A nanobody against 6-phosphofructokinase

The surface this nanobody covers is built mostly from β-strands, with some adjoining loop, and mixes hydrophobic and charged side chains. It belongs to 6-phosphofructokinase, and the sequence used may be just one domain.

Target: MTISVRRLSDVLATTASGRLYRIEVFSHADRRAGPPITIRYILRTTEGERVIALDERRYRLKSGEVLTALPPAAAPRHDA

Starting nanobody: QVKLQESGGGLVQPGGSLRLSCASSVPIVNLLITGWYRQAPGKQRELVAGIYGNGRLDYADSVKGRFTISRDDAKNTVFLQMNSLTTEDTAVYYCNAGSPFGEGMKRYWGQGTQVTVSS

The predicted pose of the binder on its target:
Amino acid sequence: MTISVRRLSDVLATTASGRLYRIEVFSHADRRAGPPITIRYILRTTEGERVIALDERRYRLKSGEVLTALPPAAAPRHDA
Amino acid sequence: QVKLQESGGGLVQPGGSLRLSCASSVPIVNLLITGWYRQAPGKQRELVAGIYGNGRLDYADSVKGRFTISRDDAKNTVFLQMNSLTTEDTAVYYCNAGSPFGEGMKRYWGQGTQVTVSS
């Protein structure tokens, strides 16, 4: 009896003041009760704070503050 | 509102190749999954290929080894390279995307592009 958790994507998003967050997107598939399988999507910052997707670009923190997804990078970032 | 626009369909001979493109109004990396479905006349719409935001890929068994999905994140575009085409590949091909919404997922569909494989 298990809940399957899979990491599906990451989203970079900022506050209006420019603070950067990385949001990790997980699926949780609950197989304990059998079919139909319940799947939930859980979004968390890398610091563990749960967020809620408002649409494909905006996310809300527990404080009520809204994050906006960054535009895609023009070229790959090279980090150490 | 995610808007998806397909292009690249057309008429091609068996054994030929086509490349489909799907332009997204939002960054592909912000979408849970993007990809391609197809529907032939009288058949149910089926998954062809998908790519997750983290780069994970899915392919239908019928297209493995012949079709390749890829993306250009800077251009917000997903591609489907289709090689070794047969008449069985004739269908309308739809771009599809999914994104988280609340605790579920919203799905978005393009208008479709016709691919016809015929002598």
């Amino acid at each position: 009896m298990t809940i399957s958790v899979r990491r599906l994507s990451d989203v970079l998003a900022t506050t209006a003041s420019g603070r950067l967050y990385r949001i990790e997107v997980f699926s949780h598939a609950d197989r304990r009760a059998g079919p139909p399988i319940t799947i939930r999507y859980i979004l968390r910052t890398t610091e563990g704070e749960r967020v809620i997707a408002l649409d494909e670009r905006r996310y809300r923190l527990k404080s009520g503050e809204v994050l906006t997804a960054l535009p895609p990078a023009a070229a790959p970032r090279h980090d150490a | 509102q995610v808007k998806l626009q397909e292009s690249g369909g057309g008429l091609v001979q068996p054994g030929g190749s086509l490349r489909l493109s799907c332009a997204s109004s939002v960054p592909i990396v912000n979408l849970l999954i993007t990809g391609w479905y197809r529907q032939a006349p009288g058949k149910q719409r089926e998954l062809v290929a998908g790519i997750y935001g983290n780069g994970r890929l899915d392919y239908a068994d019928s297209v493995k080894g012949r079709f390749t999905i890829s993306r250009d994140d800077a251009k917000n575009t997903v591609f489907l390279q289709m090689n070794s085409l047969t008449t069985e590949d004739t269908a309308v091909y739809y771009c599809n995307a999914g994104s988280p919404f609340g605790e579920g997922m919203k799905r978005y569909w393009g208008q479709g592009t016709q691919v016809t494989v015929s002598s």

Every structure here, and every gain, loss or tie, is estimated by computation rather than measured. Numbering runs sequentially along each chain, not by an antibody scheme. Mutations are always in the binder, and each variant is made from the running best, initially the starting nanobody, which cannot be placed reliably on the target.

Pro27→Ala + Ser99→Asn alters CDR1 and CDR3, with no established contacts at either position. Would this variant be preferred over the running best? Result: No, the starting design is predicted to bind better. Neither has a dependable pose, so contacts cannot explain the difference.

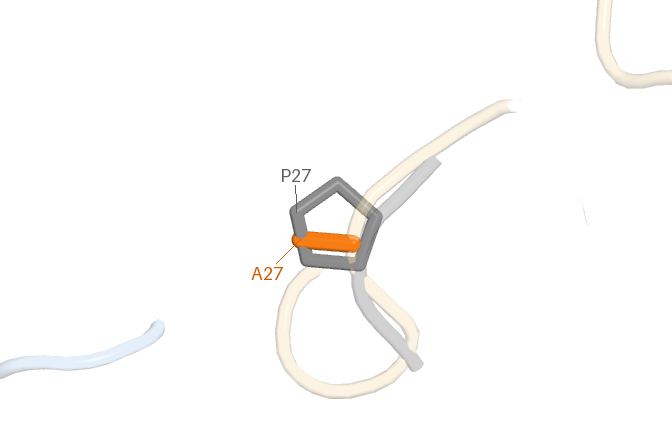
Pro27→Ala, with the old binder laid onto the new pose and no target residue near enough to draw; close-ups show old side chains gray, new ones orange and target residues blue. Dashes in these pictures mark polar contacts in a single prediction; only those that persist from model to model count as bonds in the text.

Pro27→Thr + Gly104→Glu puts polar side chains into the same unplaced loops. Is it tolerated without loss of affinity? Result: Yes, predicted affinity is essentially unchanged. The placement remains uncertain, and the starting design stays.

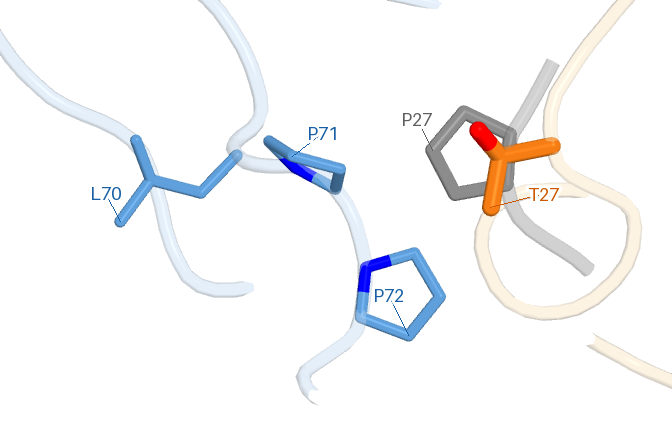
Pro27→Thr with target Leu70, Pro71 and Pro72.

Val29→Leu + Tyr52→Ile changes CDR1 and CDR2, again with no known contacts. Is binding lower or higher afterward? Result: Neither; it is predicted to be about the same. No reliable interface emerges, and the pair is set aside.

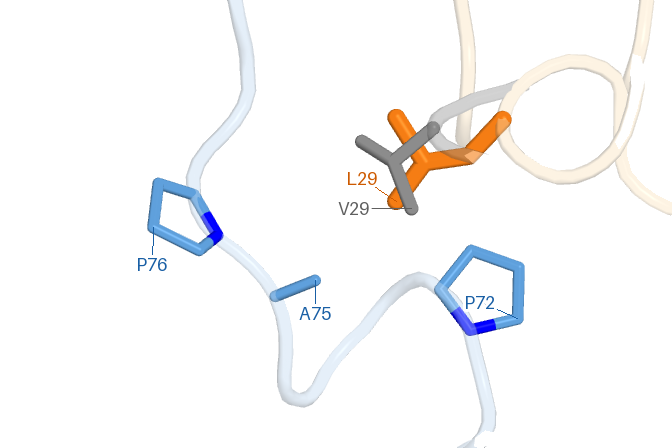
Val29→Leu with target Pro72, Ala75 and Pro76.

Gly102→Tyr + Gly104→Tyr gives aromatic rings to two CDR3 positions without established contacts. Would this variant be preferred? Result: Yes, it is predicted to bind better and becomes the running best. A credible pose appears. Tyr102 packs against target Ile52 and Leu54 and forms a backbone hydrogen bond with target Ala53, while Tyr104 only grazes target Tyr41. Covering hydrophobic surface and stiffening the loop could both help, though neither mutation is tested alone.

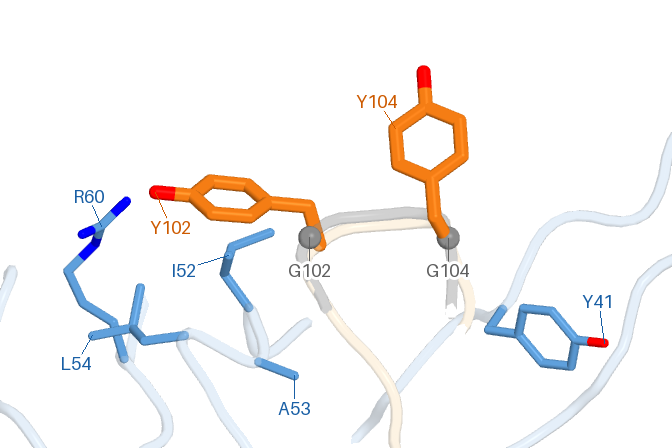
Gly102→Tyr + Gly104→Tyr with target Tyr41, Ile52, Ala53, Leu54 and Arg60.

Tyr52→Gly removes a CDR2 ring that now rests on target Leu8. Is it tolerated? Result: No, predicted affinity falls. Glycine makes no lasting contact, binder Val2 leaves target Glu56, and binder Asn30 loses its hydrogen bond to target Leu70. In this pose, a bulky side chain against Leu8 probably steadies the wider interface.

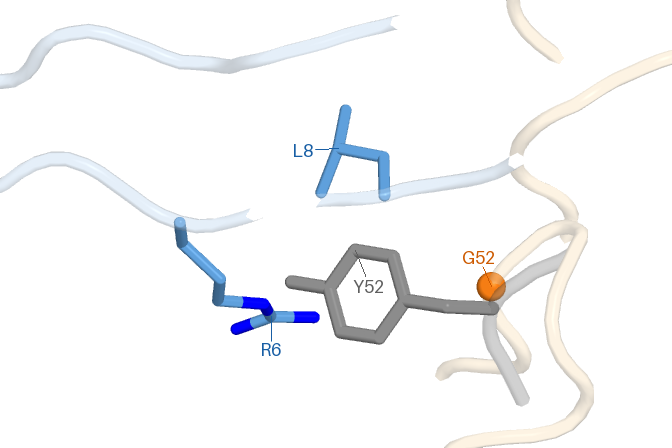
Tyr52→Gly with target Arg6 and Leu8.

Asn30→Ile + Leu31→Ser changes neighbors in CDR1. Asn30 hydrogen-bonds to the backbone of target Leu70, and Leu31 brushes target Ser9. Is binding lower or higher? Result: Much lower in the prediction, with no reliable pose left. Isoleucine's side chain cannot make that hydrogen bond, but either mutation could be responsible.

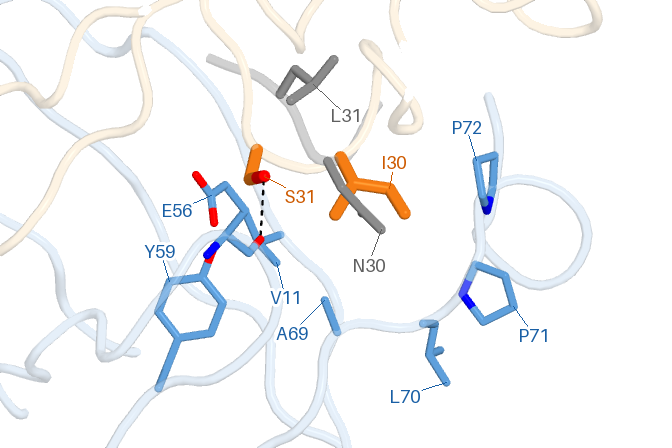
Asn30→Ile + Leu31→Ser with target Val11, Glu56, Tyr59, Ala69 and Leu70 to Pro72.

Leu31→Ala alone shortens the side chain that brushes target Ser9. Would this variant be preferred? Result: No, the running best is predicted to bind better. The pose becomes uncertain, which so light a contact hardly explains. Leucine may instead support the shape of CDR1.

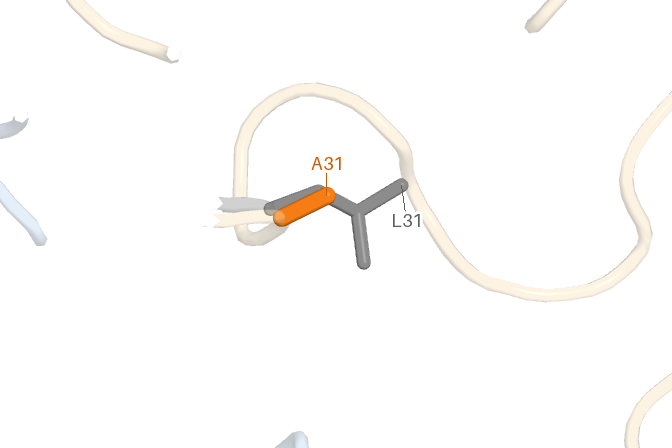
Leu31→Ala, with no target residue near enough to draw.

Asn30→Met + Pro100→Gly replaces the hydrogen-bonding partner of target Leu70 and a CDR3 proline lying against target Leu43. Is it tolerated? Result: No, predicted affinity drops sharply and the pose is no longer dependable. Methionine lacks the amide, and glycine gives up packing and rigidity; their shares cannot be separated.

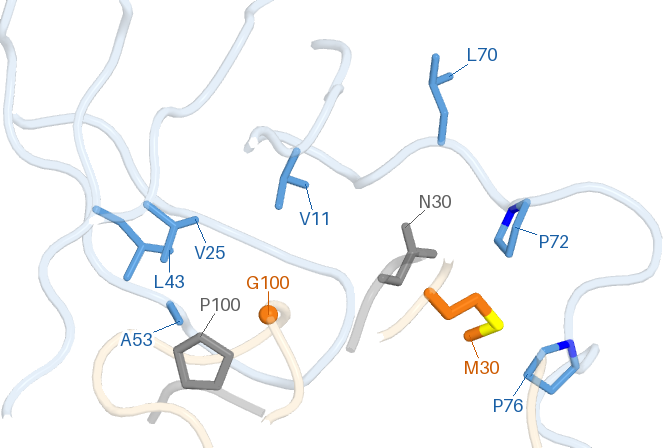
Asn30→Met + Pro100→Gly with target residues including Val11, Val25, Leu43 and Leu70.

Leu32→Val shortens a CDR1 residue packed against target Leu8, Val25 and Tyr41. Is binding lower or higher? Result: Higher in the prediction, so this becomes the running best. Val32 keeps Leu8 and Val25 and trades Tyr41 for Ser9. Binder Val29 gains target Pro72, and binder Gly53 gains a backbone hydrogen bond with Leu8, while binder Asn54 loses one to Leu8's backbone. The smaller side chain may let both loops settle more closely.

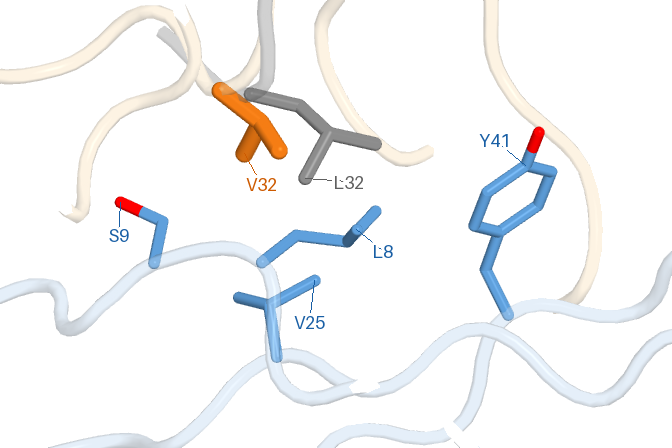
Leu32→Val with target Leu8, Ser9, Val25 and Tyr41.

Leu31→Phe + Phe101→Asp changes a leucine now skimming target Glu56 and a CDR3 ring packed on target Leu54. Would this variant be preferred? Result: No, it is predicted to bind far less well, and cannot be placed reliably. A carboxylate is a poor partner for leucine, although the change at 31 may also contribute.

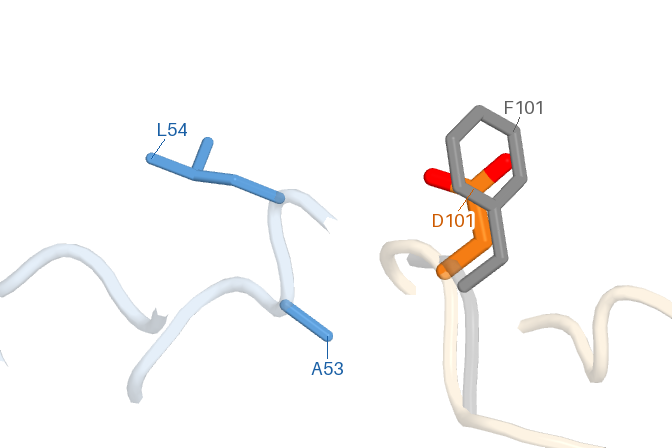
Phe101→Asp with target Ala53 and Leu54.

Glu103→Thr replaces a CDR3 residue that forms salt bridges with target Arg40 and Arg50, packs against Ile42 and makes a backbone hydrogen bond with Tyr41. Is it tolerated? Result: No, predicted affinity is lower. Threonine keeps the backbone bond and touches Arg40, but the salt bridges and Ile42 contact disappear. This single mutation suggests that glutamate's charge and reach matter beside the arginines.

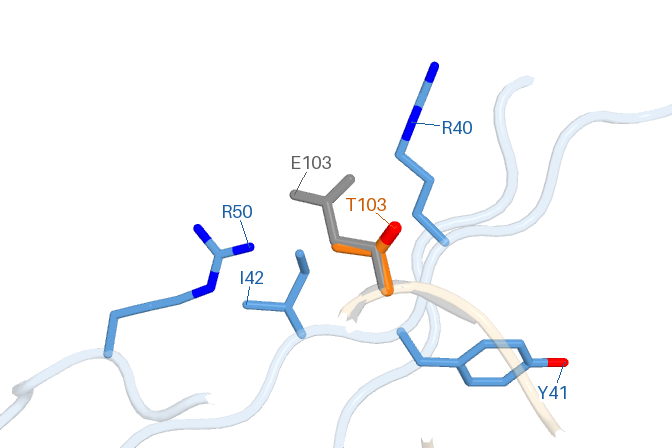
Glu103→Thr with target Arg40, Tyr41, Ile42 and Arg50.

Asn54→Leu + Pro100→Ile alters CDR2 and CDR3. Asn54 hydrogen-bonds to the backbones of target Arg7 and Leu8 and packs on Leu8, while Pro100 contacts target Leu43. Is binding lower or higher? Result: Higher by computation, and both mutations are carried forward. Binder Leu54 gives up the Arg7 bond but keeps the Leu8 bond and lies along target Arg7 through Asp10. Ile100 reaches target Tyr41, Leu43 and Ala53. Binder Arg56 gains target Arg6, while Val32 loses target Ser9 and Phe101 loosens from target Leu54. Broader packing at either mutated position plausibly outweighs the losses.

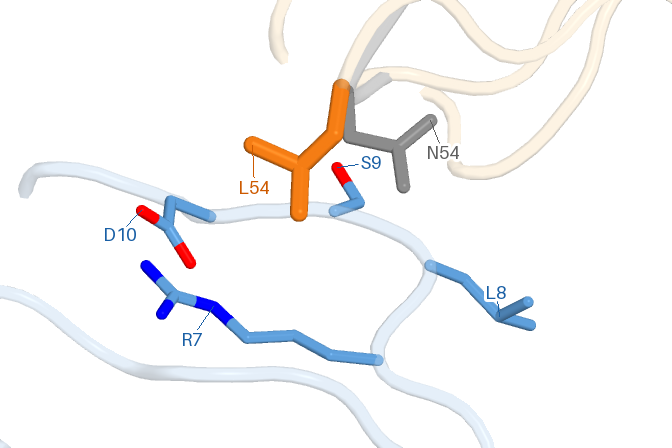
Asn54→Leu with target Arg7, Leu8, Ser9 and Asp10.

Phe101→Glu + Tyr104→Arg puts charges in place of two CDR3 rings, the first lightly touching target Ala53 and Leu54, the second Tyr41. Would this variant be preferred? Result: No, predicted binding is far weaker, with no trustworthy pose. Such faint contacts explain little. The rings may shape the loop, or charges may be unwelcome beside this hydrophobic surface.

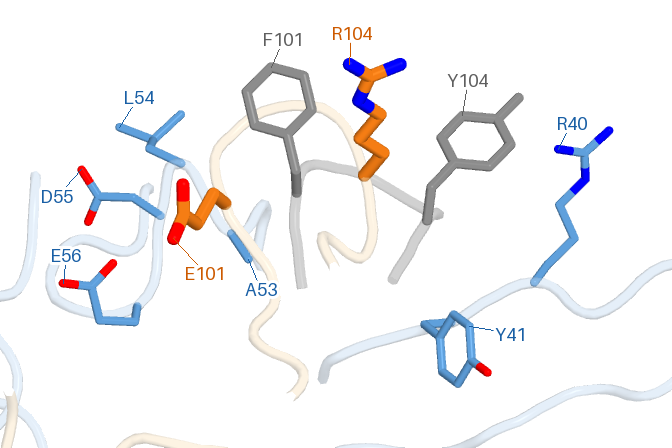
Phe101→Glu + Tyr104→Arg laid onto the earlier pose, with target Arg40, Tyr41 and Ala53 to Glu56.

Ile100→Thr + Tyr108→Leu changes the isoleucine against target Tyr41, Leu43 and Ala53, and a CDR3 tyrosine just reaching target Glu56. Is it tolerated? Result: No, the predicted loss is large and the placement becomes uncertain. Threonine brings a hydroxyl into a hydrophobic patch, a plausible cost, though Tyr108 may matter too.

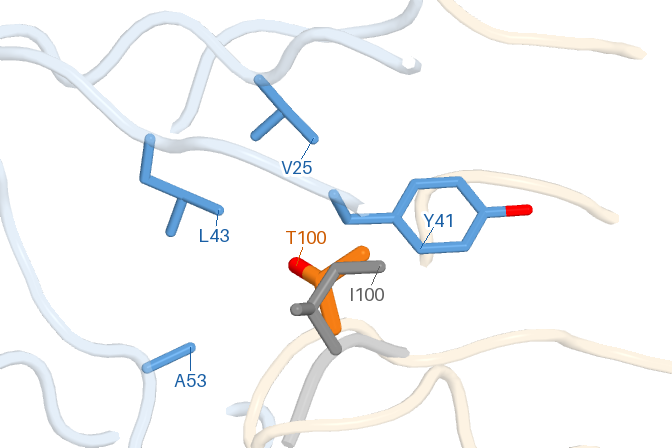
Ile100→Thr laid onto the earlier pose, with target Val25, Tyr41, Leu43 and Ala53.

Leu31→Arg + Gly53→Gln replaces a leucine grazing target Ser9 and Glu56 and the CDR2 glycine whose backbone bonds to target Leu8. Is binding lower or higher? Result: Far lower in the prediction. Arg31 only skims Glu56, forming no salt bridge. Gln53 packs on Ser9 and bonds to the backbone of target Asp10, but the Leu8 bond is gone. Binder Tyr108 engages Glu56 and Phe101 regains target Leu54, while binder Val26 and Ser99 leave Glu56 and Ile100 leaves target Leu43. Either larger side chain may be shifting the loops out of place.

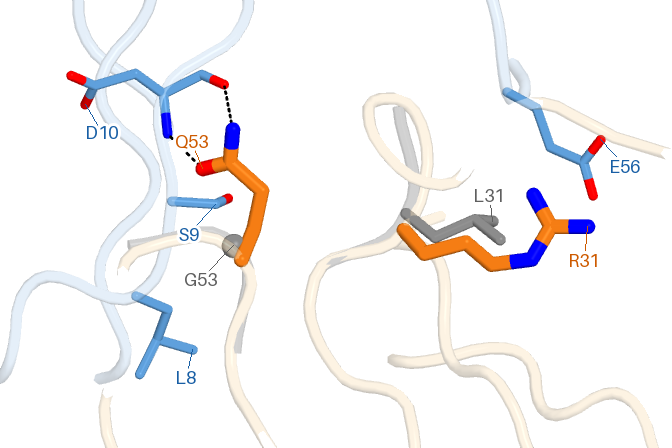
Leu31→Arg + Gly53→Gln with target Leu8, Ser9, Asp10 and Glu56.

Ile100→Leu + Phe101→Leu changes the residue packed against target Tyr41, Leu43 and Ala53 and its neighbor, which brushes target Ala53 and Leu54. Would this variant be preferred? Result: No, the running best is predicted to bind much better. Leu100 trades Ala53 for Val25, Leu101 keeps the same light contacts, and binder Tyr102 loses target Leu54. These modest changes only partly explain the drop. Both positions stay hydrophobic, so shape probably matters at one or both.

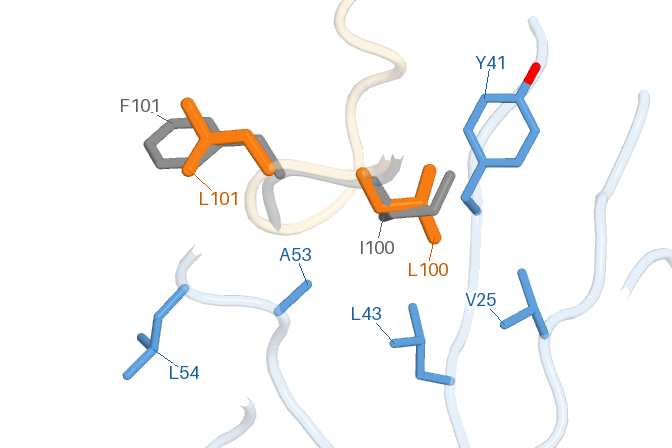
Ile100→Leu + Phe101→Leu with target Val25, Tyr41, Leu43, Ala53 and Leu54.

Val29→Ile + Ile33→Tyr enlarges two CDR1 residues. Val29 rests on target Pro72, while Ile33 has no consistent target contact. Is it tolerated? Result: Yes, predicted affinity even improves, and the pair is kept. Ile29 covers target Pro71 as well as Pro72, and binder Val32 regains target Ser9. Tyr33 makes no lasting contact either. Extra packing on the prolines is a likely benefit, but an indirect effect of Tyr33 cannot be excluded.

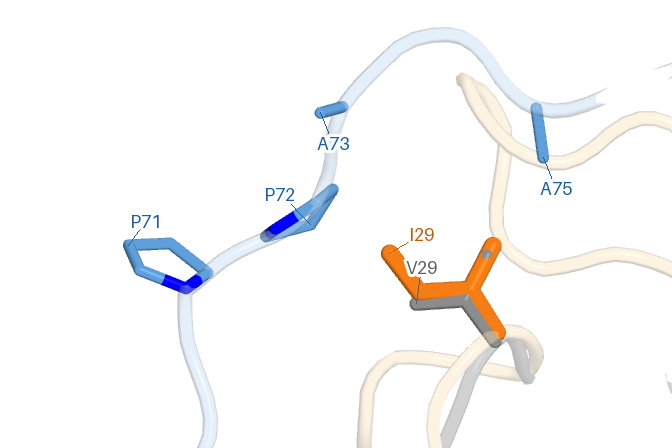
Val29→Ile with target Pro71, Pro72, Ala73 and Ala75.

That variant is the best overall, with a confidently modelled interface and far better predicted binding than the start. It carries Val29→Ile + Leu32→Val + Ile33→Tyr + Asn54→Leu + Pro100→Ile + Gly102→Tyr + Gly104→Tyr.

Final nanobody: QVKLQESGGGLVQPGGSLRLSCASSVPIINLVYTGWYRQAPGKQRELVAGIYGLGRLDYADSVKGRFTISRDDAKNTVFLQMNSLTTEDTAVYYCNAGSIFYEYMKRYWGQGTQVTVSS

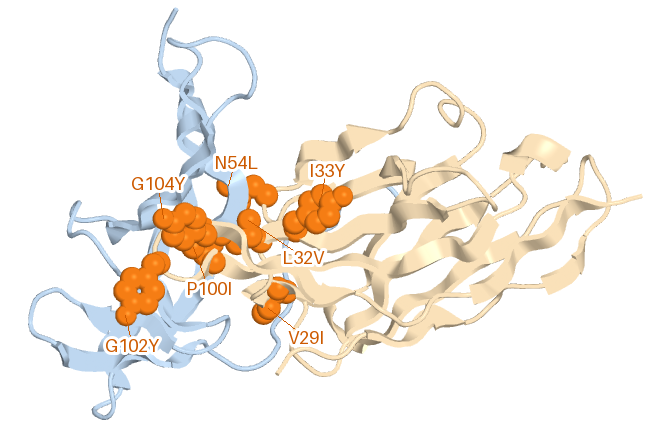
The final complex, target pale blue and binder pale orange, with side chains that differ from the start as orange spheres.

What does this target want from a binder? The predictions favor well-fitted hydrophobic side chains, supported by hydrogen bonds to its backbone. In CDR3, that means Ile100 against target Tyr41, Leu43 and Ala53, Tyr102 over target Ile52 and Leu54, and an acidic Glu103 beside target Arg40. Around target Leu8, they favor a compact Val32, a bulky Tyr52, and Gly53 and Leu54 pairing with the target's backbone. At the target's loop, Ile29 covers Pro71 and Pro72 while Asn30 bonds to Leu70.

The predictions argue against stripping the side chain at binder position 52, removing the charge at 103, or shrinking Leu31, however lightly it touches. With less certainty, because the mutations came in pairs, they also disfavor replacing Asn30, Gly53 or Phe101, or putting glycine, threonine or leucine at 100.